# A nanobody interface on 7,8-dihydroneopterin aldolase

The target is 7,8-dihydroneopterin aldolase, an enzyme of folate biosynthesis, from the Bacteroidota/Chlorobiota group. The site is mostly helical, with adjoining loops, and mixes charged side chains with nonpolar patches.

Target sequence: MSLGTVRLINAVFYAHHGVMQEEHRIGGRYEVDVSVDLDFKAAAESDDLSRTVDYERIYRLVQELVTRNRFYLIEKLAYLIAQRVLDAYACVQGIEVTVRKPNPPVGGPCDRAEAVYRYRRVGEPA

Starting nanobody (VHH) sequence: EVQLVESGGGVVQPGGSLRLSCAASGFTFSVYSMYWYRQAAGIERELIARISWFGKLNYVDSVKGRFTISRDNSENTMYLQMNSLRAEDTGLYYCAAENPDSGDPDDIGYWGQGTLVTVSS

The predicted pose of the binder on its target:
Amino acid sequence: MSLGTVRLINAVFYAHHGVMQEEHRIGGRYEVDVSVDLDFKAAAESDDLSRTVDYERIYRLVQELVTRNRFYLIEKLAYLIAQRVLDAYACVQGIEVTVRKPNPPVGGPCDRAEAVYRYRRVGEPA
Amino acid sequence: EVQLVESGGGVVQPGGSLRLSCAASGFTFSVYSMYWYRQAAGIERELIARISWFGKLNYVDSVKGRFTISRDNSENTMYLQMNSLRAEDTGLYYCAAENPDSGDPDDIGYWGQGTLVTVSS
């Protein structure tokens, strides 16, 4: 069995996360990658969306989670996105979610801060 | 503002049917897991049916085979078809949506006001 990867790369949102008062008032740019590993051979052979992940629905999920909440930690966003995708898609063997905060308020020039959440299923036979 | 508005409650004889609707607004309905709860007099609110944002269904044993939960994402509406109604099904029926800031599937973020179902002869 060979695994493929499906990714959303650099989904961009404006939201109000972080620990600084200015972040909550003004907001900031947040960038999200979602990368999932699955065996999508059957979906590819049949051109069948029901046999793979629907990245449009994943995008809408990410958008809702990022824009509806005001968390202190970008780690919580990455974790929550991963949990919701794993719950929805039993076929996903592994996931990596990256949340980036460009120009973070760290007291000096810094290109970005990011949190990366990684999880891989270690499943029992069915 | 998130709103969940139930409708379809009423008085029905035992063995009858009702269809409840829950109209949702103020959030991206298609990515929320949704729930029906009911509350009989003197009892805590209890979960009776769940439909996940990907369409996975769960029911409590007392309603399996009689009740069907469904959703129409294009209409932002969840339904509960209730057949073979019994006196024990009398109660206030609530629509609920999951809490978007929680990883706990049992954490409810939004509630409707409820619609009353009375099963009596």

Every structure and every change in binding described here is a model's prediction, with nothing measured. Residues are numbered sequentially along each chain, not by an antibody scheme. Substitutions are always in the binder, and each mutant is compared with the reference, meaning the best design so far.

## CDR1 and CDR3 across the site

What does V31Y+E98W do, given that V31 rests against the target's R60, L61 and E64 and that E98 forms a salt bridge with its R84? Predicted affinity falls steeply, and the model cannot place the mutant reliably. Tyrosine may crowd a snug position and tryptophan cannot replace the charge pair, but their effects cannot be separated here.

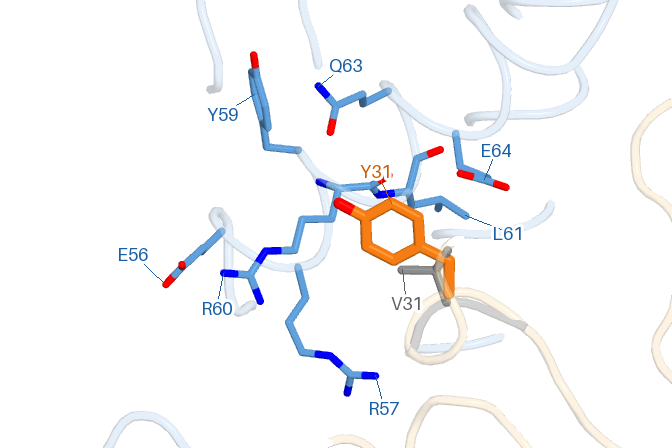
V31Y overlaid on the reference pose, with the old side chain gray, the new one orange and target residues, including R60, L61 and E64, blue. Here and below, any dashes link polar atoms that lie close in one sampled model; the discussion ignores those that don't recur across predictions.

How does T28Y+D101R fare, when T28 hydrogen-bonds to target E64 and D101 touches target F71 and makes a backbone hydrogen bond to K76? The calculation disfavors it. Y28 lies against the target's R60, Q63 and E64, and R101 against its N69 and F71. The new packing apparently does not repay the lost hydrogen bonds.

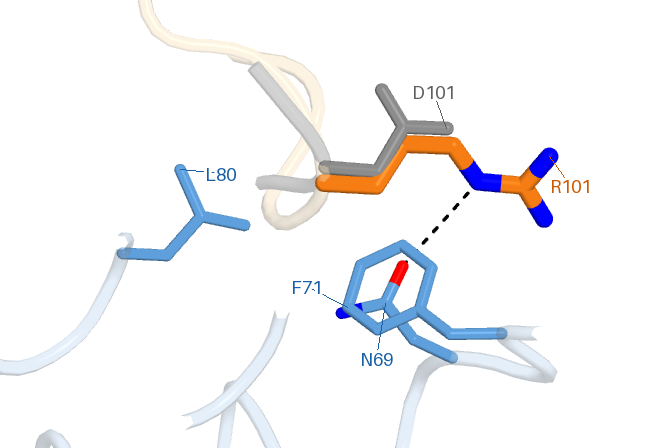
D101R beside target N69, F71 and L80.

P100 leans on the target's R68, so what follows from P100Q? A large drop in predicted affinity follows, with no dependable binding pose. Proline restricts the backbone, and a flexible glutamine may fail to hold CDR3 in a shape that fits the site.

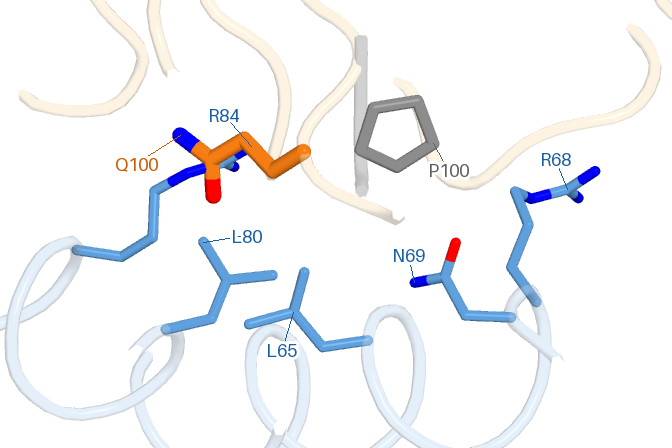
P100Q overlaid on the reference pose near target L65, R68 and N69.

What about G26F+F27V, where G26 makes a backbone hydrogen bond to target R68 and F27 only grazes target E64 and R68? The pair is strongly disfavored by the calculation, and its placement is uncertain. Glycine permits unusual backbone angles and phenylalanine may brace CDR1 from within, so either substitution could distort the loop.

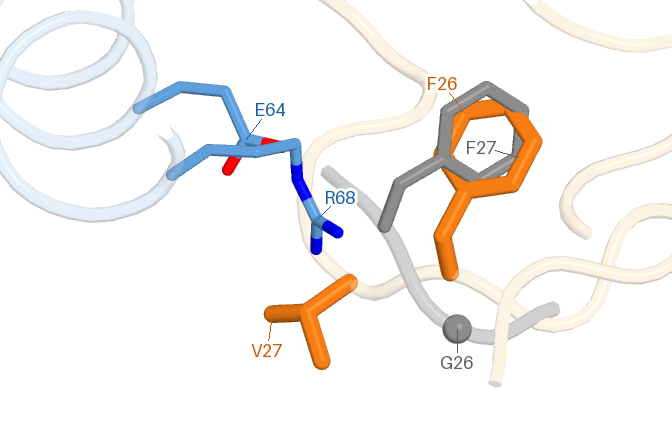
G26F+F27V overlaid on the reference pose near target E64 and R68.

Does F27S+D101H help or hurt, replacing that same F27 along with the aspartate that meets target F71 and K76? Predicted affinity falls sharply, and no convincing pose emerges. Since F27 has so little direct contact, any cost of losing it probably involves loop shape, though H101 may also contribute.

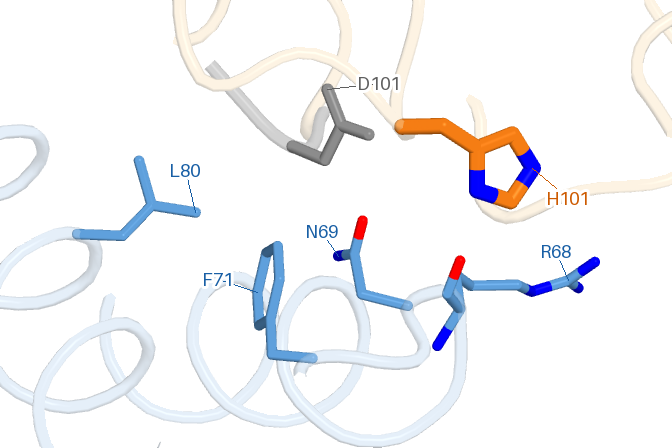
D101H among target R68, N69, F71 and L80.

## The CDR3 flank and the helical face

What happens with G103E, at a glycine that just brushes the target's L80 and Q83? Predicted affinity rises, and this mutant becomes the reference. E103 forms a salt bridge with target K76 and lies against Y79 and Q83. Nearby, the binder's P100 gains a backbone hydrogen bond to target N69, while D101 loses its own to K76. The likely benefit is an acidic side chain reaching a lysine that glycine cannot pair with.

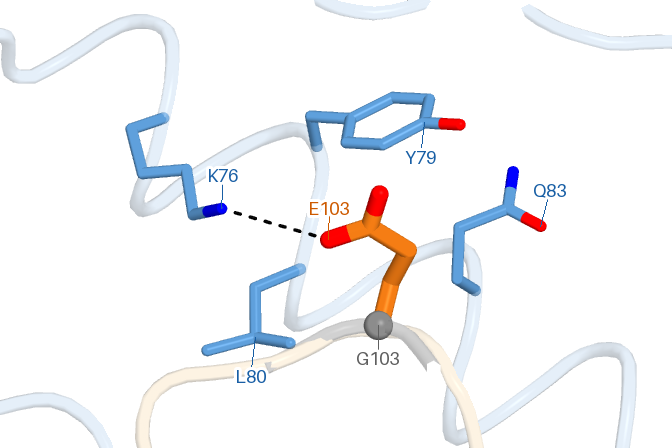
G103E with target K76, Y79, L80 and Q83.

What does V31W do to the valine's seat against target R60, L61 and E64? The calculation strongly disfavors it and finds no reliable pose. With only one substitution, the loss belongs to position 31, where an indole ring is probably too bulky to sit as valine does.

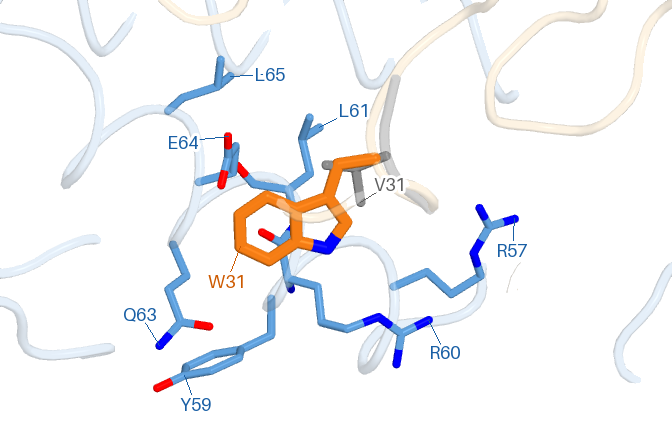
V31W overlaid on the reference pose near target R60, L61 and E64.

How about F27V+W53V, which alters the lightly touching F27 and a tryptophan that covers target R57, L61 and A88, with a backbone hydrogen bond to R57? Predicted affinity drops far below the reference, and the pose is unresolved. Valine offers much less surface than tryptophan, a plausible cost, although F27V could be responsible too.

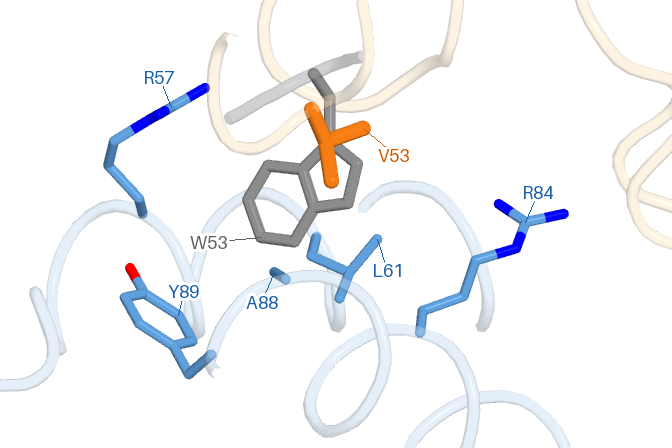
W53V overlaid on the reference pose near target R57, L61 and A88.

Y32 lies against target E64 and now hydrogen-bonds to both E64 and R68, while E98 pairs with target R84; what comes of Y32N+E98D? It is heavily disfavored by the calculation, with no trustworthy placement. Both replacements keep some polar chemistry but are shorter, so they may not reach the same partners.

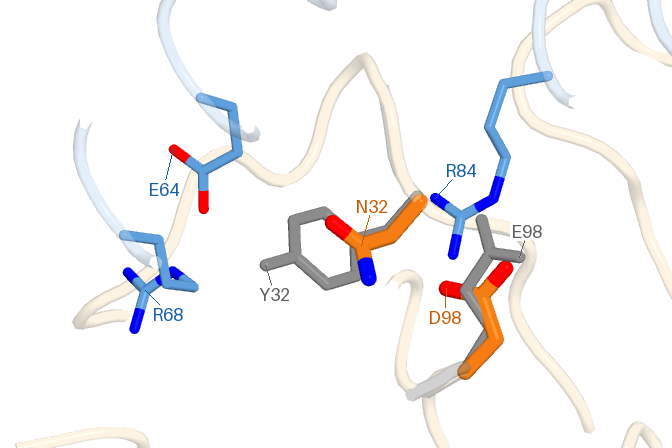
Y32N+E98D overlaid on the reference pose near target E64, R68 and R84.

How does V31M compare, again changing the residue that meets target R60, L61 and E64? The fall in predicted affinity is large, and the model settles on no clear pose. Methionine is nonpolar and flexible, which suggests that hydrophobicity is not enough and that valine's compact, branched shape matters.

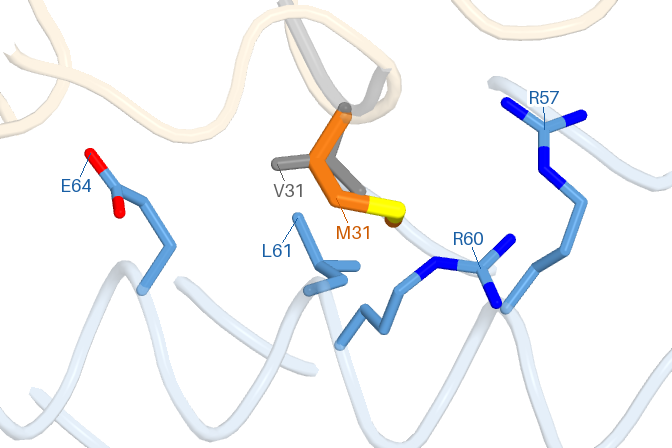
V31M overlaid on the reference pose near target R57, R60, L61 and E64.

What is the effect of S30Q+W53L, when both old residues make backbone hydrogen bonds to target R57 and W53 also covers R57, L61 and A88? Predicted affinity falls a long way, and no firm pose is available to explain it. Leucine may be an inadequate stand-in for the broad aromatic ring, but the share due to Q30 is unknown.

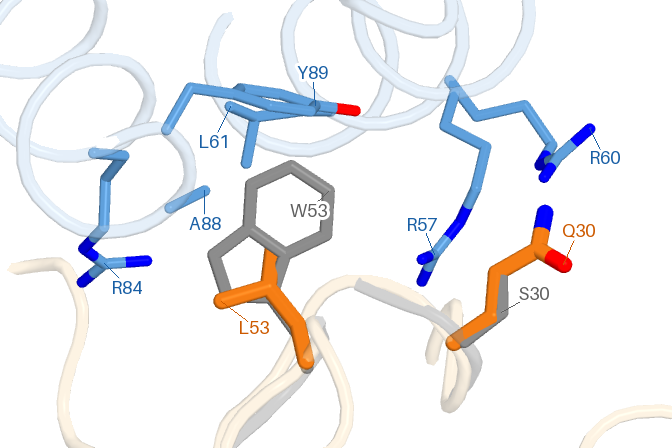
S30Q+W53L overlaid on the reference pose near target R57, R60, L61 and A88.

## Positions facing charged side chains

What does S30E+P105R bring, given S30's backbone hydrogen bond to target R57 and P105's faint contact with target D87? The calculation favors it, and both substitutions join the reference. E30 keeps the backbone bond and adds packing and a salt bridge with target R60, while R105 finds no consistent partner. An acid beside the arginines is the likelier source of the gain, though neither substitution is tested alone.

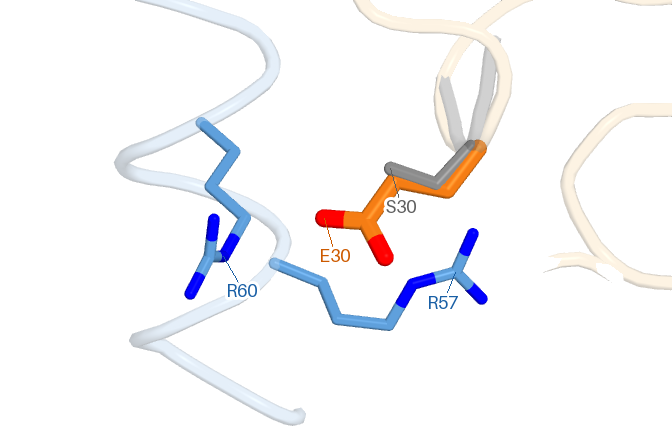
S30E beside target R57 and R60.

E103 pairs with target K76 and rests on Y79, so how does E103Q fare? Predicted affinity falls. Q103 still touches Y79, but the salt bridge is gone. Because glutamine is nearly the same size as glutamate, the comparison points to negative charge as the useful feature here.

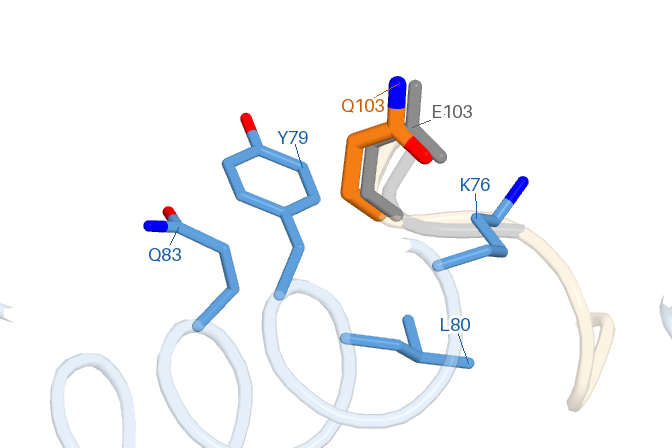
E103Q with target K76, Y79, L80 and Q83.

And Y32E, at the tyrosine that lies against target E64 and hydrogen-bonds to it and to R68? This mutant is strongly disfavored by the calculation and cannot be positioned with confidence. Losing the ring probably costs packing, and the new carboxylate may be repelled by E64 despite the arginines nearby.

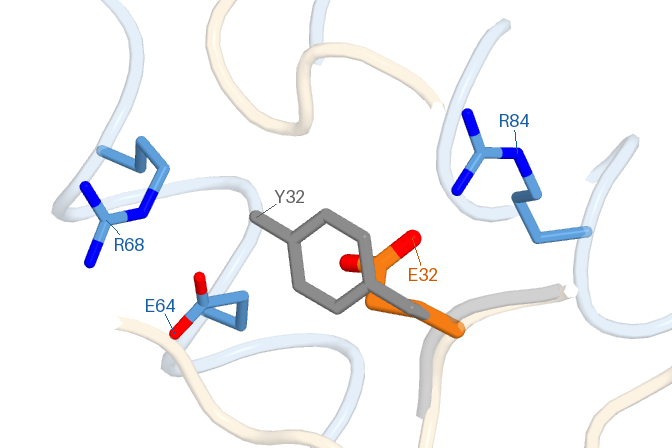
Y32E overlaid on the reference pose near target E64, R68 and R84.

## CDR2 and the middle of CDR3

What results from F54N+P100W, with F54 now against target D87 and A88, and P100 touching target R68 and bonded through its backbone to N69? Predicted affinity declines sharply. N54 touches target A88 and hydrogen-bonds to its backbone, and W100 meets the target's L61, E64, L65 and R84. The binder's E103 loses its salt bridge to K76, however, which suggests that CDR3 shifts to accommodate the large ring.

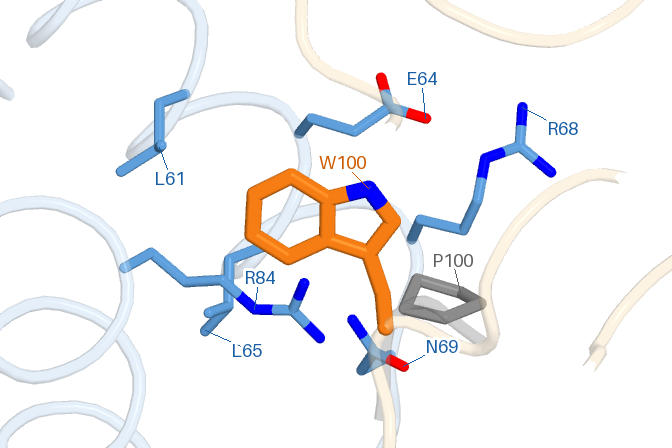
P100W among target L61, E64, L65, R68, N69 and R84.

How does V31W+F54W perform, changing the valine on target R60, L61 and E64 and the phenylalanine on target D87 and A88? The calculation disfavors it by a wide margin. W31 keeps valine's partners, reaches target R57 and makes a backbone hydrogen bond to R84, which the binder's W53 now touches too. W54 keeps phenylalanine's partners and hydrogen-bonds to the backbone of D87. Yet the binder's G26 and E30 lose their backbone hydrogen bonds, and Y32 no longer lies against target E64. As V31W also fares badly alone, bulk at position 31 probably dislodges the rest of CDR1.

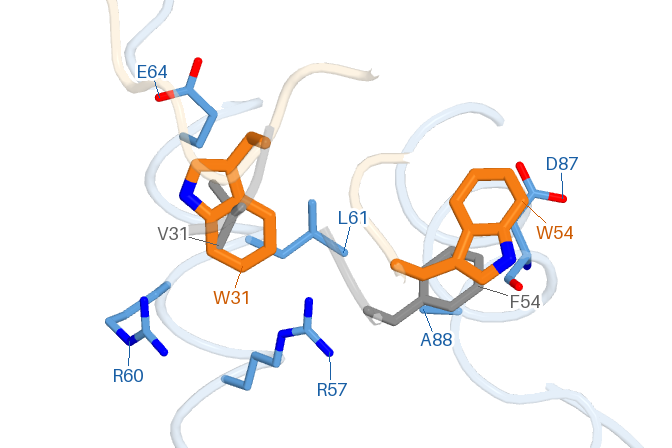
V31W+F54W with target R57, R60, L61, E64, D87 and A88.

What about F54W+D101G, where F54 sits on target D87 and A88 and D101 on target F71? Predicted affinity rises, and the pair is carried into the reference. W54 covers the same residues as phenylalanine, and G101 makes a backbone hydrogen bond to target N69. In CDR1, T28 now touches target R60 and E30 gains a salt bridge with target R57. Glycine may let CDR3 settle and the larger ring may improve packing, but neither can be credited separately.

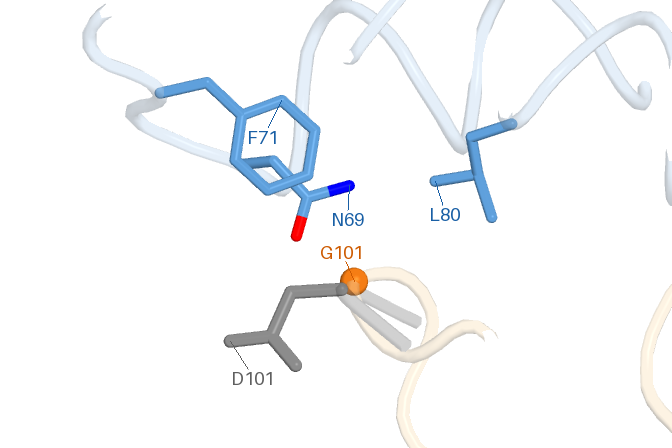
D101G beside target N69, F71 and L80.

N99 and G101 make backbone hydrogen bonds to target R84 and N69 respectively; what does N99Q+G101F do? It brings a steep fall in predicted affinity. Q99 has no lasting contact, while F101 lies against target L65, N69 and L80. The binder's V31 gains a backbone hydrogen bond to R84 and W53 packs against that arginine, but P100 and S102 lose their backbone bonds to N69 and R84. The added nonpolar contact seems to come at the expense of CDR3's hydrogen-bond network.

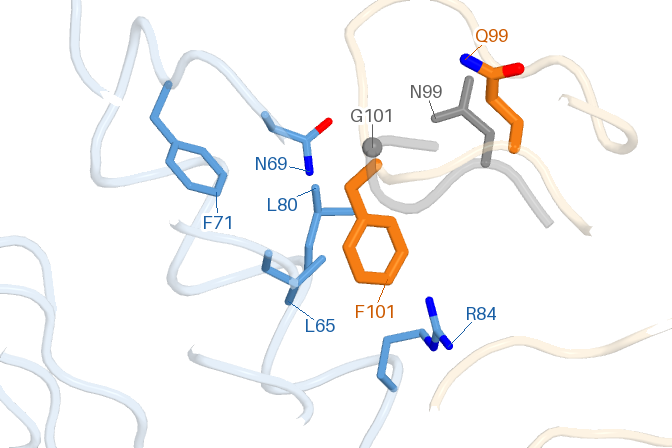
N99Q+G101F among target L65, N69, F71, L80 and R84.

## The whole interface

The best design overall carries S30E+F54W+D101G+G103E+P105R. Its predicted affinity is far above that of the start, and its interface is modelled with confidence.

Final sequence: EVQLVESGGGVVQPGGSLRLSCAASGFTFEVYSMYWYRQAAGIERELIARISWWGKLNYVDSVKGRFTISRDNSENTMYLQMNSLRAEDTGLYYCAAENPGSEDRDDIGYWGQGTLVTVSS

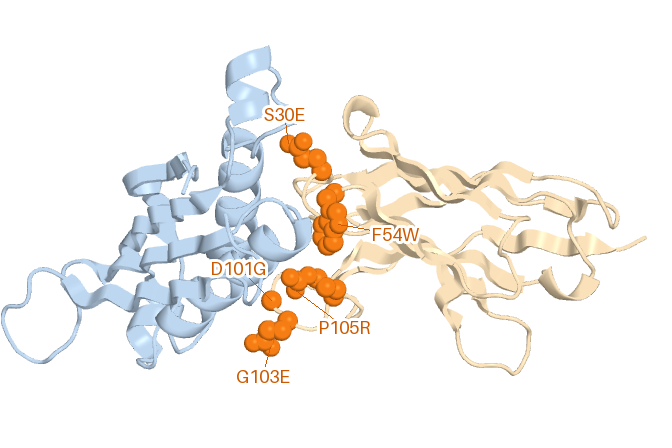
The final complex, with the target pale blue, the binder pale orange and side chains that differ from the start as orange spheres.

Along the helix bearing the target's R57, L61 and E64, the predictions favor a binder with a compact V31, a hydrogen-bonding T28, and aromatic Y32 and W53. An aromatic residue at binder position 54 covers target D87 and A88. In CDR3, they favor keeping P100 and the backbone hydrogen bonds from positions 99 to 102 to target N69 and R84, an arrangement that accommodates glycine at 101.

The predictions also favor acids placed opposite particular basic residues: E30 facing target R57 and R60, E98 facing R84, and E103 facing K76. The binder's R105 pairs with target D87 in the final model, though it has no steady partner when first introduced. Evidence is firmest at binder positions 31, 32, 100 and 103, where single substitutions isolate the effect.

The calculations argue against enlarging V31, putting an acid at 32, replacing P100 or neutralizing E103. Less directly, they argue against shrinking F27 or W53 and disturbing G26 or E98. They also disfavor mutants whose bulky side chains gain contacts of their own while neighbouring hydrogen bonds and salt bridges are lost.